# Substitutions in a minibinder against Psychrobacter Cu-Zn superoxide dismutase

The target is superoxide dismutase [Cu-Zn] from Psychrobacter: MKKLLTTSAILASALALSACQTTPTKGDLPAEVQPVLQAQMQTVDVSQAHLGKMYLRPIQGGVQVFGELTGLNPGSTYAIHIHENGTCANKGQDAGGHFNALNKPHGHPSSMESHAGDLPNITADANGVARMNFVRKDISVDPRVANTVHNRAFIIHAGADDYTSQPAGNSGDRMACGVIEAY

The starting minibinder is: MKVTEEEWKEQIKEQVKRMDLPDAEEAIKKAKEEYEKAKEKGKKYFEVFVEDDGPGGLPFLFLIEEN

Predicted starting complex, target first:
């Protein structure tokens, strides 16, 4: 009947909110808001440990970049960017530089002076889990246009982006990579 | 999981602050407008996009009701 809401409401005041609330994931959403692109994230070392998936979907005003990654060092902050080439070869080096469709310097992703591939840092919680939820207005999921992120790559770096150093925010070595492909 | 109005307002406020974006109150006002529009149309979710001063922003998608 309608008593299920009463039980859930009592517990919800103390519980962490679900992934559906601010960072949508595959399978939790109506069909019309499903991702269009995805990337399976793996470490670039010999273990190729799976960290989870990144997702992209069009949203009014841009493209939502989101996902949940696991197996990271608790409390650590990592840079993550979209790089220009859709390959993880050579420990992610073959992905090239940050995707830069508008010929901008490296910067904070909320600044007009940032690469189209620049994104906020992610921070792993006590369980080694980090989440992304951000929109870029200057990228596209349509493979027919120049600012598409289709067939480019996510790179996670060992260090944090300082949001100012050129060309990559002094983020350290490439640690993980995933090619952006159809969902 | 569904969230109450108070819960999604708090989430917007928290994330806007985390990303150092201005105008959490304006974001909440916009979210309430989208919430009311979604309810009027009988939708089970609503979306809010909180733009920054540059090329980015914070998106939100909240569930309203269970089937």
């Amino acid at each position: 009947m309608k008593k299920l809401l009463t039980t859930s409401a009592i517990l919800a005041s103390a519980l962490a909110l679900s992934a559906c609330q601010t960072t949508p994931t595959k399978g939790d959403l109506p069909a019309e808001v499903q991702p269009v692109l995805q990337a399976q994230m793996q470490t670039v070392d010999v273990s190729q440990a799976h960290l989870g998936k990144m997702y992209l979907r069009p949203i009014q005003g841009g493209v939502q970049v989101f996902g949940e990654l696991t197996g990271l060092n608790p409390g650590s902050t990592y840079a993550i960017h979209i790089h220009e080439n859709g390959t993880c070869a050579n420990k992610g080096q073959d992905a090239g530089g940050h995707f830069n469709a508008l010929n901008k310097p490296h910067g904070h992703p909320s600044s007009m002076e940032s690469h189209a591939g620049d994104l906020p840092n992610i921070t792993a919680d006590a369980n080694g889990v980090a989440r992304m939820n951000f929109v870029r207005k200057d990228i596209s999921v349509d493979p027919r246009v120049a600012n598409t992120v289709h067939n480019r790559a996510f790179i996670i770096h060992a260090g944090a982006d300082d949001y100012t150093s050129q060309p990559a925010g002094n983020s350290g070595d490439r640690m993980a990579c995933g090619v952006i492909e159809a969902y | 999981m569904k969230v109450t109005e108070e819960e999604w307002k708090e989430q917007i406020k928290e994330q806007v602050k985390r990303m150092d974006l201005p105008d959490a109150e304006e974001a909440i006002k916009k979210a309430k407008e989208e919430y009311e529009k979604a309810k009027e149309k009988g939708k089970k979710y609503f979306e809010v996009f909180v733009e920054d001063d540059g090329p980015g922003g914070l998106p939100f998608l909240f569930l309203i009701e269970e089937n």

Every verdict on binding rests on a predicted score for the interface, and the structures too are computed rather than measured.

Trial 1. The substitution p.Phe49Glu, in the binder's first strand, ranks lower than the starting design. Phe49 lies against target Val135 and Lys137, whereas the glutamate variant cannot be placed reliably on the target. Glutamate could in principle pair with the lysine, but in this setting it apparently fails to replace the ring's nonpolar contact.

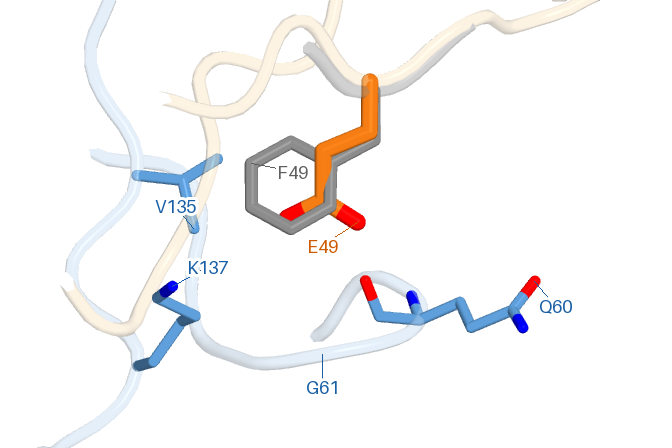
The p.Phe49Glu variant is overlaid on the earlier pose, with the old side chain gray, the new one orange, and target Gln60, Gly61, Val135 and Lys137 blue. Dashes in these pictures mark polar contacts in a single prediction; some don't hold up in repeat predictions, and the text doesn't count them.

Trial 2. Together, p.Arg18Gln in the first helix and p.Lys44Asn in a loop are expected to enhance affinity. Neither original side chain meets the target consistently. Gln18 now rests against target Leu5, Asn44 grazes target Leu29, and binder Phe49 gains contact with target Ile59. Removing two long, positively charged side chains may ease the approach, though neither substitution can be credited alone. Both are carried forward.

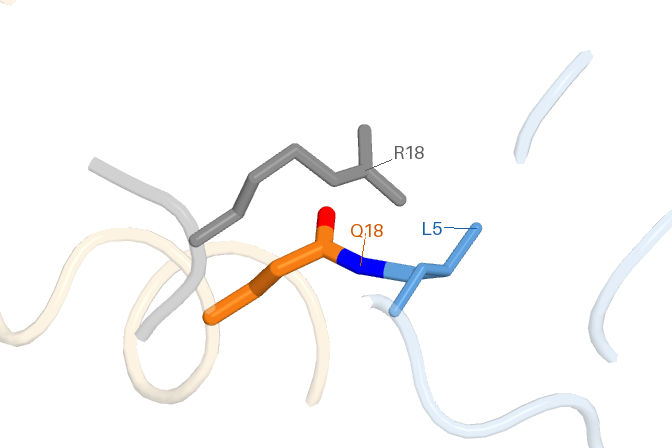
The substitution p.Arg18Gln is shown with target Leu5.

Trial 3. When p.Phe49Glu is repeated on this new background, predicted affinity falls sharply. The ring here touches target Ile59, Gly61, Val135 and Lys137, and without it no dependable complex emerges. In this arrangement, a charged group probably pays too much to shed its water beside the isoleucine and valine.

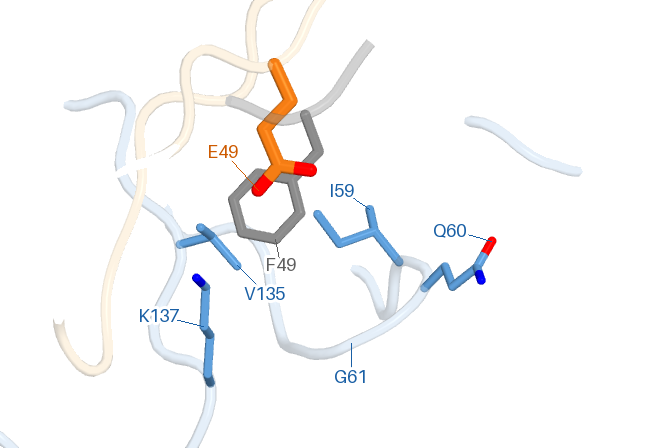
Target Ile59, Gln60, Gly61, Val135 and Lys137 are drawn around p.Phe49Glu.

Trial 4. The variant p.Gly57Tyr, in the second strand, is inferior by the score to the best design so far. Tyrosine keeps the glycine's main-chain hydrogen bond to target Val135, adds one to the backbone of target Gln60, and leans on Val135 and Lys137. However, the binder moves, and despite some new contacts its Glu47 loses a salt bridge to target Arg57, its Tyr45 leaves Val33, and its Phe49 leaves Val135. Making room for the ring seems to cost more than the ring supplies.

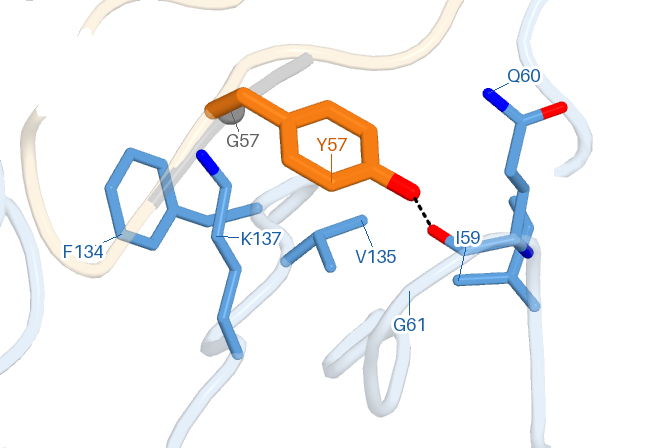
The substitution p.Gly57Tyr appears with target residues including Gln60, Val135 and Lys137.

Trial 5. Combining p.Gln18Ile in the first helix with p.Phe62Arg in the second strand gives a design expected to be a much weaker binder. Beforehand, Gln18 touches target Leu5 and Phe62 has no regular partner on the target. Afterwards, the binder's position is uncertain. Exchanging an aromatic ring for a charge may disturb the binder's own fold, but the two effects cannot be separated.

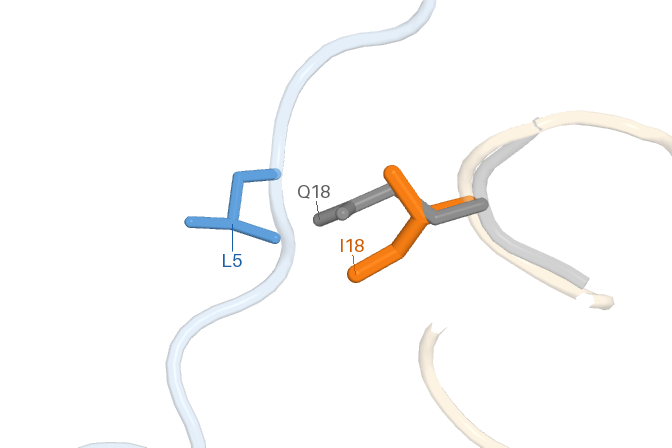
An overlay on the earlier pose shows p.Gln18Ile with target Leu5.

Trial 6. The pair p.Pro55Gln and p.Leu58Thr ranks far lower. Pro55, in the loop between the binder's strands, nestles among target Ser110, Ser111, Met112 and Arg136 and shares a main-chain hydrogen bond with Lys137. Leu58, in the second strand, only brushes target Asn133. The variant yields no trustworthy arrangement. Losing proline's rigid, well-seated ring is a plausible cause, although the threonine may contribute.

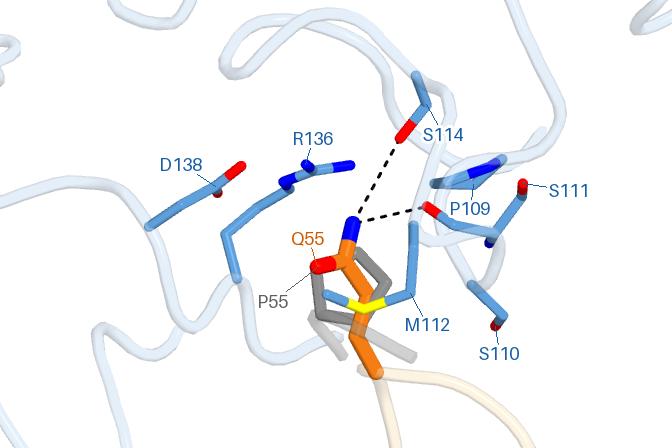
The view of p.Pro55Gln includes target Ser110, Ser111, Met112 and Arg136.

Trial 7. With p.Gln15Lys and p.Gln18Phe, both in the first helix, predicted affinity falls steeply. Gln15 had skimmed target Ala16 and Gln18 had rested on target Leu5, while the new contacts cannot be assigned with confidence. This helix face may tolerate added charge or bulk poorly, but such sparse contacts do not account for the size of the fall.

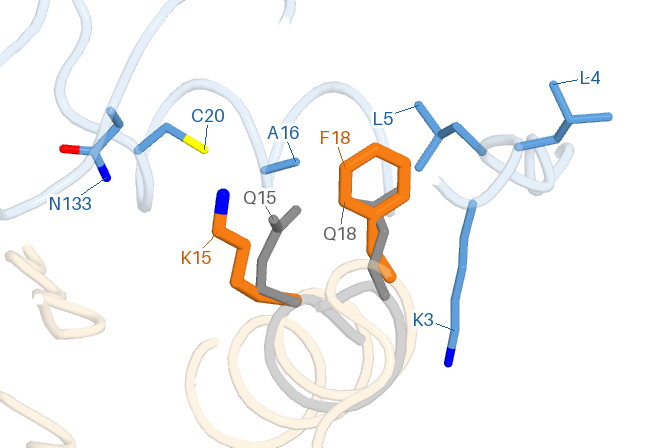
Overlaid on the earlier pose, p.Gln15Lys and p.Gln18Phe appear with target residues including Leu5, Ala16 and Asn133.

Trial 8. In the second strand, p.Phe60Asn is expected to reduce affinity greatly. Phe60 makes no consistent contact with the target at this stage, yet the variant has no well-defined binding position. The effect may be indirect, since asparagine favors strands less than phenylalanine does and offers little to a hydrophobic core.

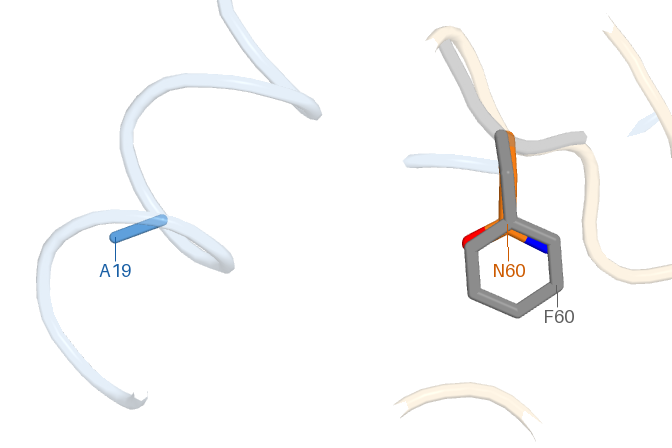
Target Ala19 is drawn with p.Phe60Asn.

Trial 9. The loop substitution p.Asp53Val is far inferior by the score. Asp53 has only glancing contact with target Ser110 and Met112, and the valine variant cannot be positioned with any certainty. Aspartate often stabilizes turns that branched valine fits poorly, so the loop carrying binder Pro55 may lose its shape.

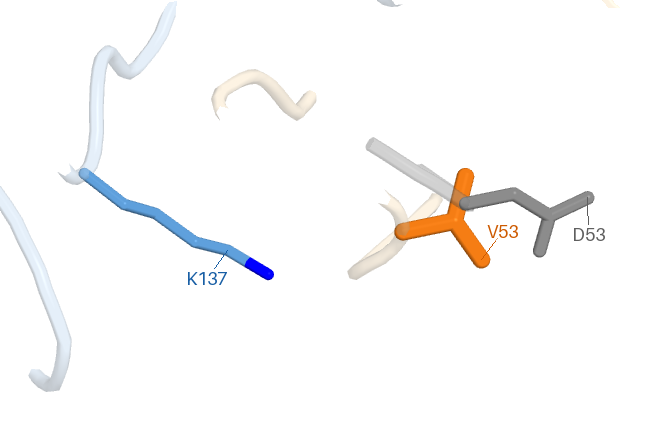
The substitution p.Asp53Val is shown with target Lys137.

Trial 10. Adding a hydroxyl to the second strand through p.Phe62Tyr gives a design that ranks lower. Where phenylalanine had no lasting contact, tyrosine just reaches target Gln21. The binder resettles: its Tyr45 gains a hydrogen bond to target Glu32, but its Phe49 parts from Ile59 and its Asp52 from Ser110. Taken with the arginine in trial 5, this suggests that position 62 prefers a nonpolar side chain.

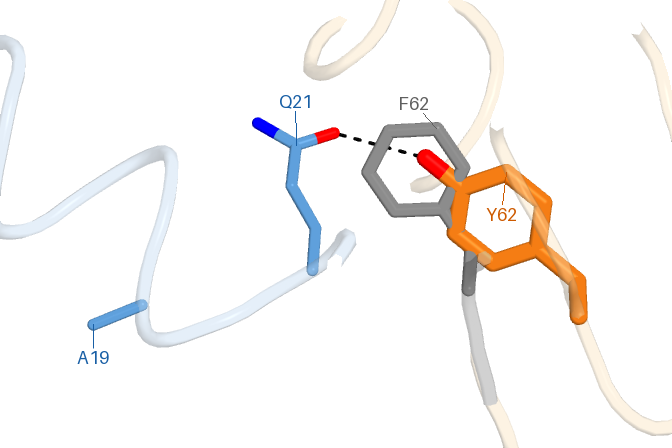
Target Ala19 and Gln21 accompany p.Phe62Tyr.

Trial 11. With p.Pro59Ala, in the second strand, predicted affinity rises. Proline contacts target Gln64, Asn133, Phe134 and Val135, and its backbone hydrogen-bonds to Asn133. Alanine covers less of the target, but its backbone bonds to both Gln64 and Asn133. As the binder adjusts, its Glu51 and Asp52 gain contacts with target Lys137. Alanine has the backbone NH that proline lacks, which probably suits a strand running beside a target strand. The substitution is kept.

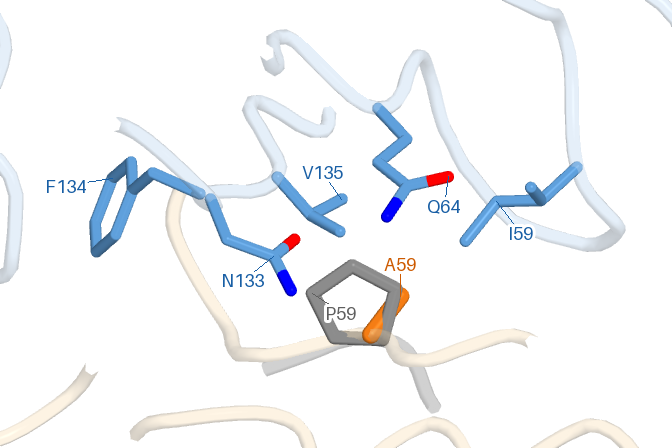
The substitution p.Pro59Ala appears among target Ile59, Gln64, Asn133, Phe134 and Val135.

Trial 12. A design with p.Gly54Trp in the loop and p.Phe60Gln in the second strand is expected to be a far weaker binder. Tryptophan trades the glycine's backbone hydrogen bond to target Lys137 for contact with Met112, Lys137 and Asp138. Gln60 touches target Asn133, as Phe60 does by this stage. The binder is displaced, separating its Phe49 from target Lys137 and its Asp52 from Ser110. Either crowding of the turn or loss of the Phe60 ring, as in trial 8, could be responsible.

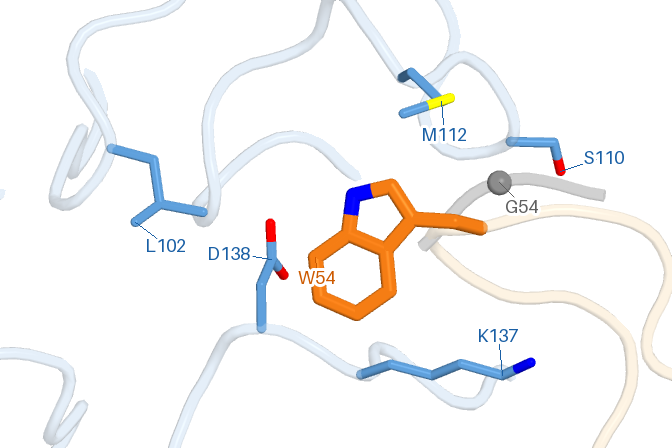
The view of p.Gly54Trp includes target Met112, Lys137 and Asp138.

Trial 13. At the binder's amino terminus, p.Met1Trp is inferior by the score. Methionine has no stable partner, whereas tryptophan reaches target Glu68. The binder changes position, and although its Ala59 gains contacts, its Phe49 loses both target Val135 and Lys137. The new contacts apparently do not repay those lost along the first strand.

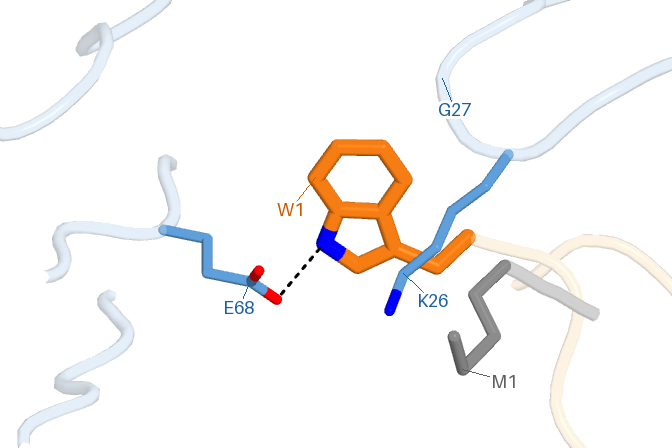
With the old binder overlaid on the new pose, p.Met1Trp is shown with target Lys26, Gly27 and Glu68.

Trial 14. The combination of p.Met19Gln in the first helix and p.Phe49Glu in the first strand is superior by the score. Met19 had touched target Pro120, Met132 and Asn133; Gln19 keeps Pro120 and hydrogen-bonds to the Asn133 backbone. Glu49 gives up the ring's contacts with target Val135 and Lys137, retains Ile59 and bonds to the backbone of Gly61. The binder reseats, losing the salt bridge from its Glu51 to target Lys137 while its Gln11 and Gln15 engage target Arg131. Glutamate alone ranked lower in trials 1 and 3, so its acceptance here may depend on Gln19, Ala59 or both. Neither new substitution is isolated on this background, and both are carried forward.

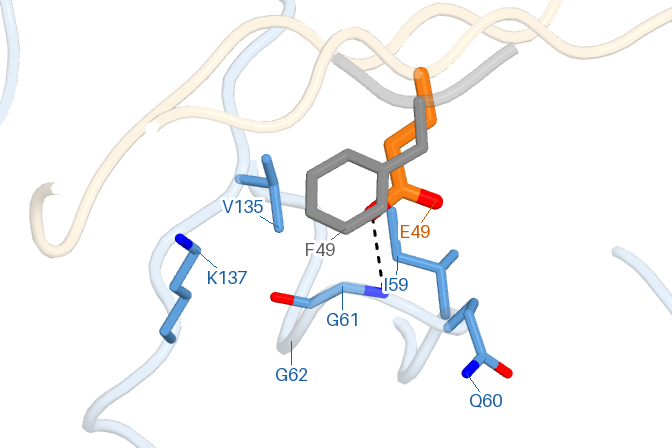
Target residues including Ile59, Gly61, Val135 and Lys137 are drawn around p.Phe49Glu.

Trial 15. Introducing p.Gln15Phe in the first helix and p.Gly57Gln in the second strand is expected to reduce affinity substantially. Gln15 by now hydrogen-bonds to the backbones of target Arg131 and Asn133 and to the Asn133 side chain. Phenylalanine lies against target Pro120, Met132 and Asn133 but cannot make those bonds, and binder Gln18 loses target Asn121 and Ile122. Gln57 keeps the main-chain bond to target Val135 and presses on Val135 and Lys137, much as tyrosine did. Lost helix bonds and added strand bulk may both matter.

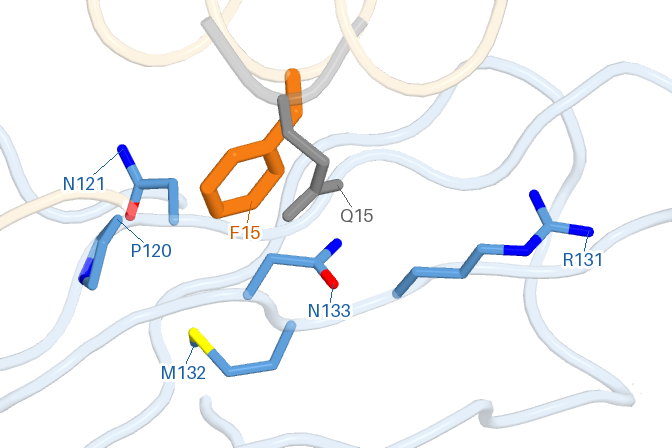
The substitution p.Gln15Phe appears with target Pro120, Asn121, Arg131, Met132 and Asn133.

Trial 16. The design carrying p.Gln15Tyr and p.Ala59Pro ranks much lower than the best design so far. No reliable complex is predicted. The first substitution removes the helix amide that bonds to target Arg131 and Asn133, and the second removes a backbone NH where the strand meets target Gln64 and Asn133. Both plausibly disrupt hydrogen bonding, in unknown proportions.

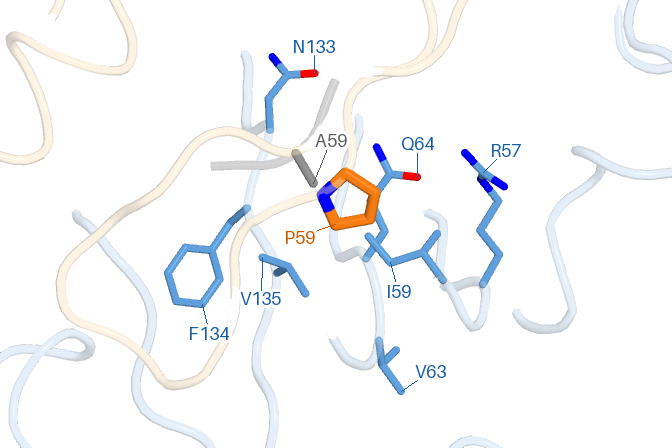
An overlay on the earlier pose shows p.Ala59Pro with target residues including Gln64, Asn133 and Val135.

Trial 17. With p.Gln19Met in the first helix and p.Ala59Ser in the second strand, predicted affinity falls by a wide margin. Methionine contacts target His108, Pro120 and Phe134 but lacks glutamine's bond to the Asn133 backbone. Serine preserves alanine's backbone bonds and adds a side-chain bond to target Gln64. Meanwhile, binder Gln18 loses its hold on target Ile122, Thr123 and Arg131. This hints that Gln19 helps position the helix, though a penalty from serine cannot be excluded.

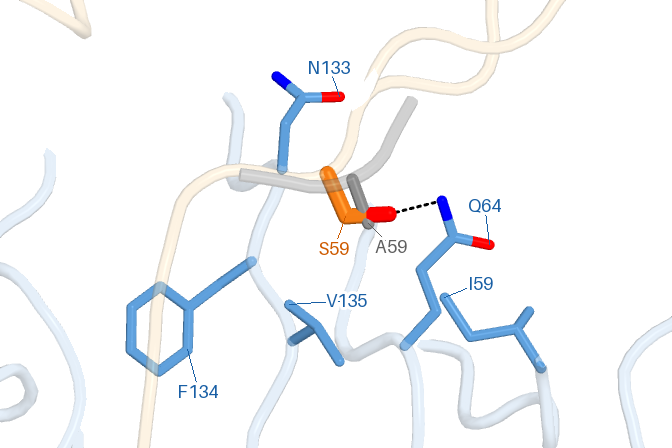
Target Ile59, Gln64, Asn133, Phe134 and Val135 are shown with p.Ala59Ser.

Trial 18. The variant p.Leu61Met, in the second strand, is expected to be a weaker binder. Both side chains rest against target Val33, but binder Glu49 loses its hydrogen bond to the backbone of target Gly61. Branched leucine may steady this region better than flexible methionine, although the local contacts do not explain the difference.

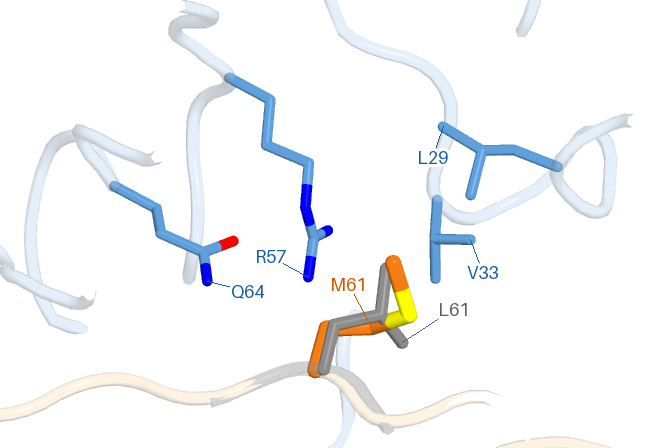
The substitution p.Leu61Met is drawn with target Leu29, Val33, Arg57 and Gln64.

The best design overall comes from trial 14 and ranks far higher than the start. It carries p.Arg18Gln, p.Met19Gln, p.Lys44Asn, p.Phe49Glu and p.Pro59Ala.

Its sequence is: MKVTEEEWKEQIKEQVKQQDLPDAEEAIKKAKEEYEKAKEKGKNYFEVEVEDDGPGGLAFLFLIEEN

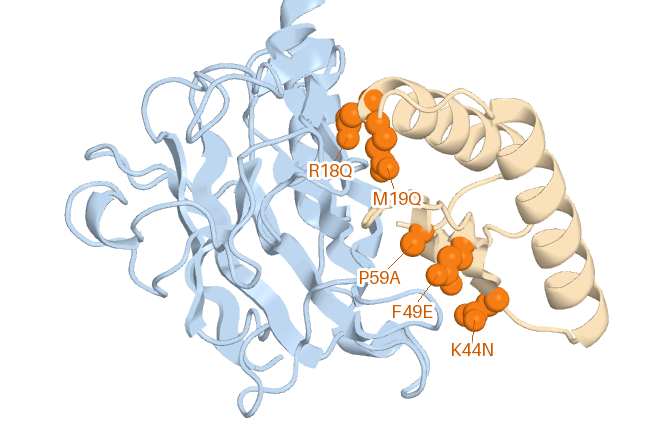
The final complex shows the target in pale blue and the binder in pale orange, with side chains that differ from the start as orange spheres.

The predictions favor a binder whose second strand pairs, backbone to backbone, with target Asn133 and Val135, using glycine at position 57 and alanine at 59. In the preceding loop they favor keeping Asp53, Gly54 and Pro55, with the proline seated against target Ser110 to Met112. On the helix they favor glutamines at 15, 18 and 19, whose neutral amides bond to the target backbone at Asn121, Thr123, Arg131 and Asn133. The evidence for positions 54 and 55 and for these glutamines comes from paired substitutions.

Around this center, the favored design sets Tyr45 and Leu61 against target Val33, pairs Glu47 with target Arg57, and retains phenylalanines at 60 and 62, possibly for its own fold. Glutamate at 49 is favored only in the design that also has Gln19 and Ala59; in the earlier backgrounds, phenylalanine ranks higher. The predictions disfavor bulk at 57, proline at 59, polar replacements at 60 or 62, and large side chains that gain a local contact while displacing the rest of the interface.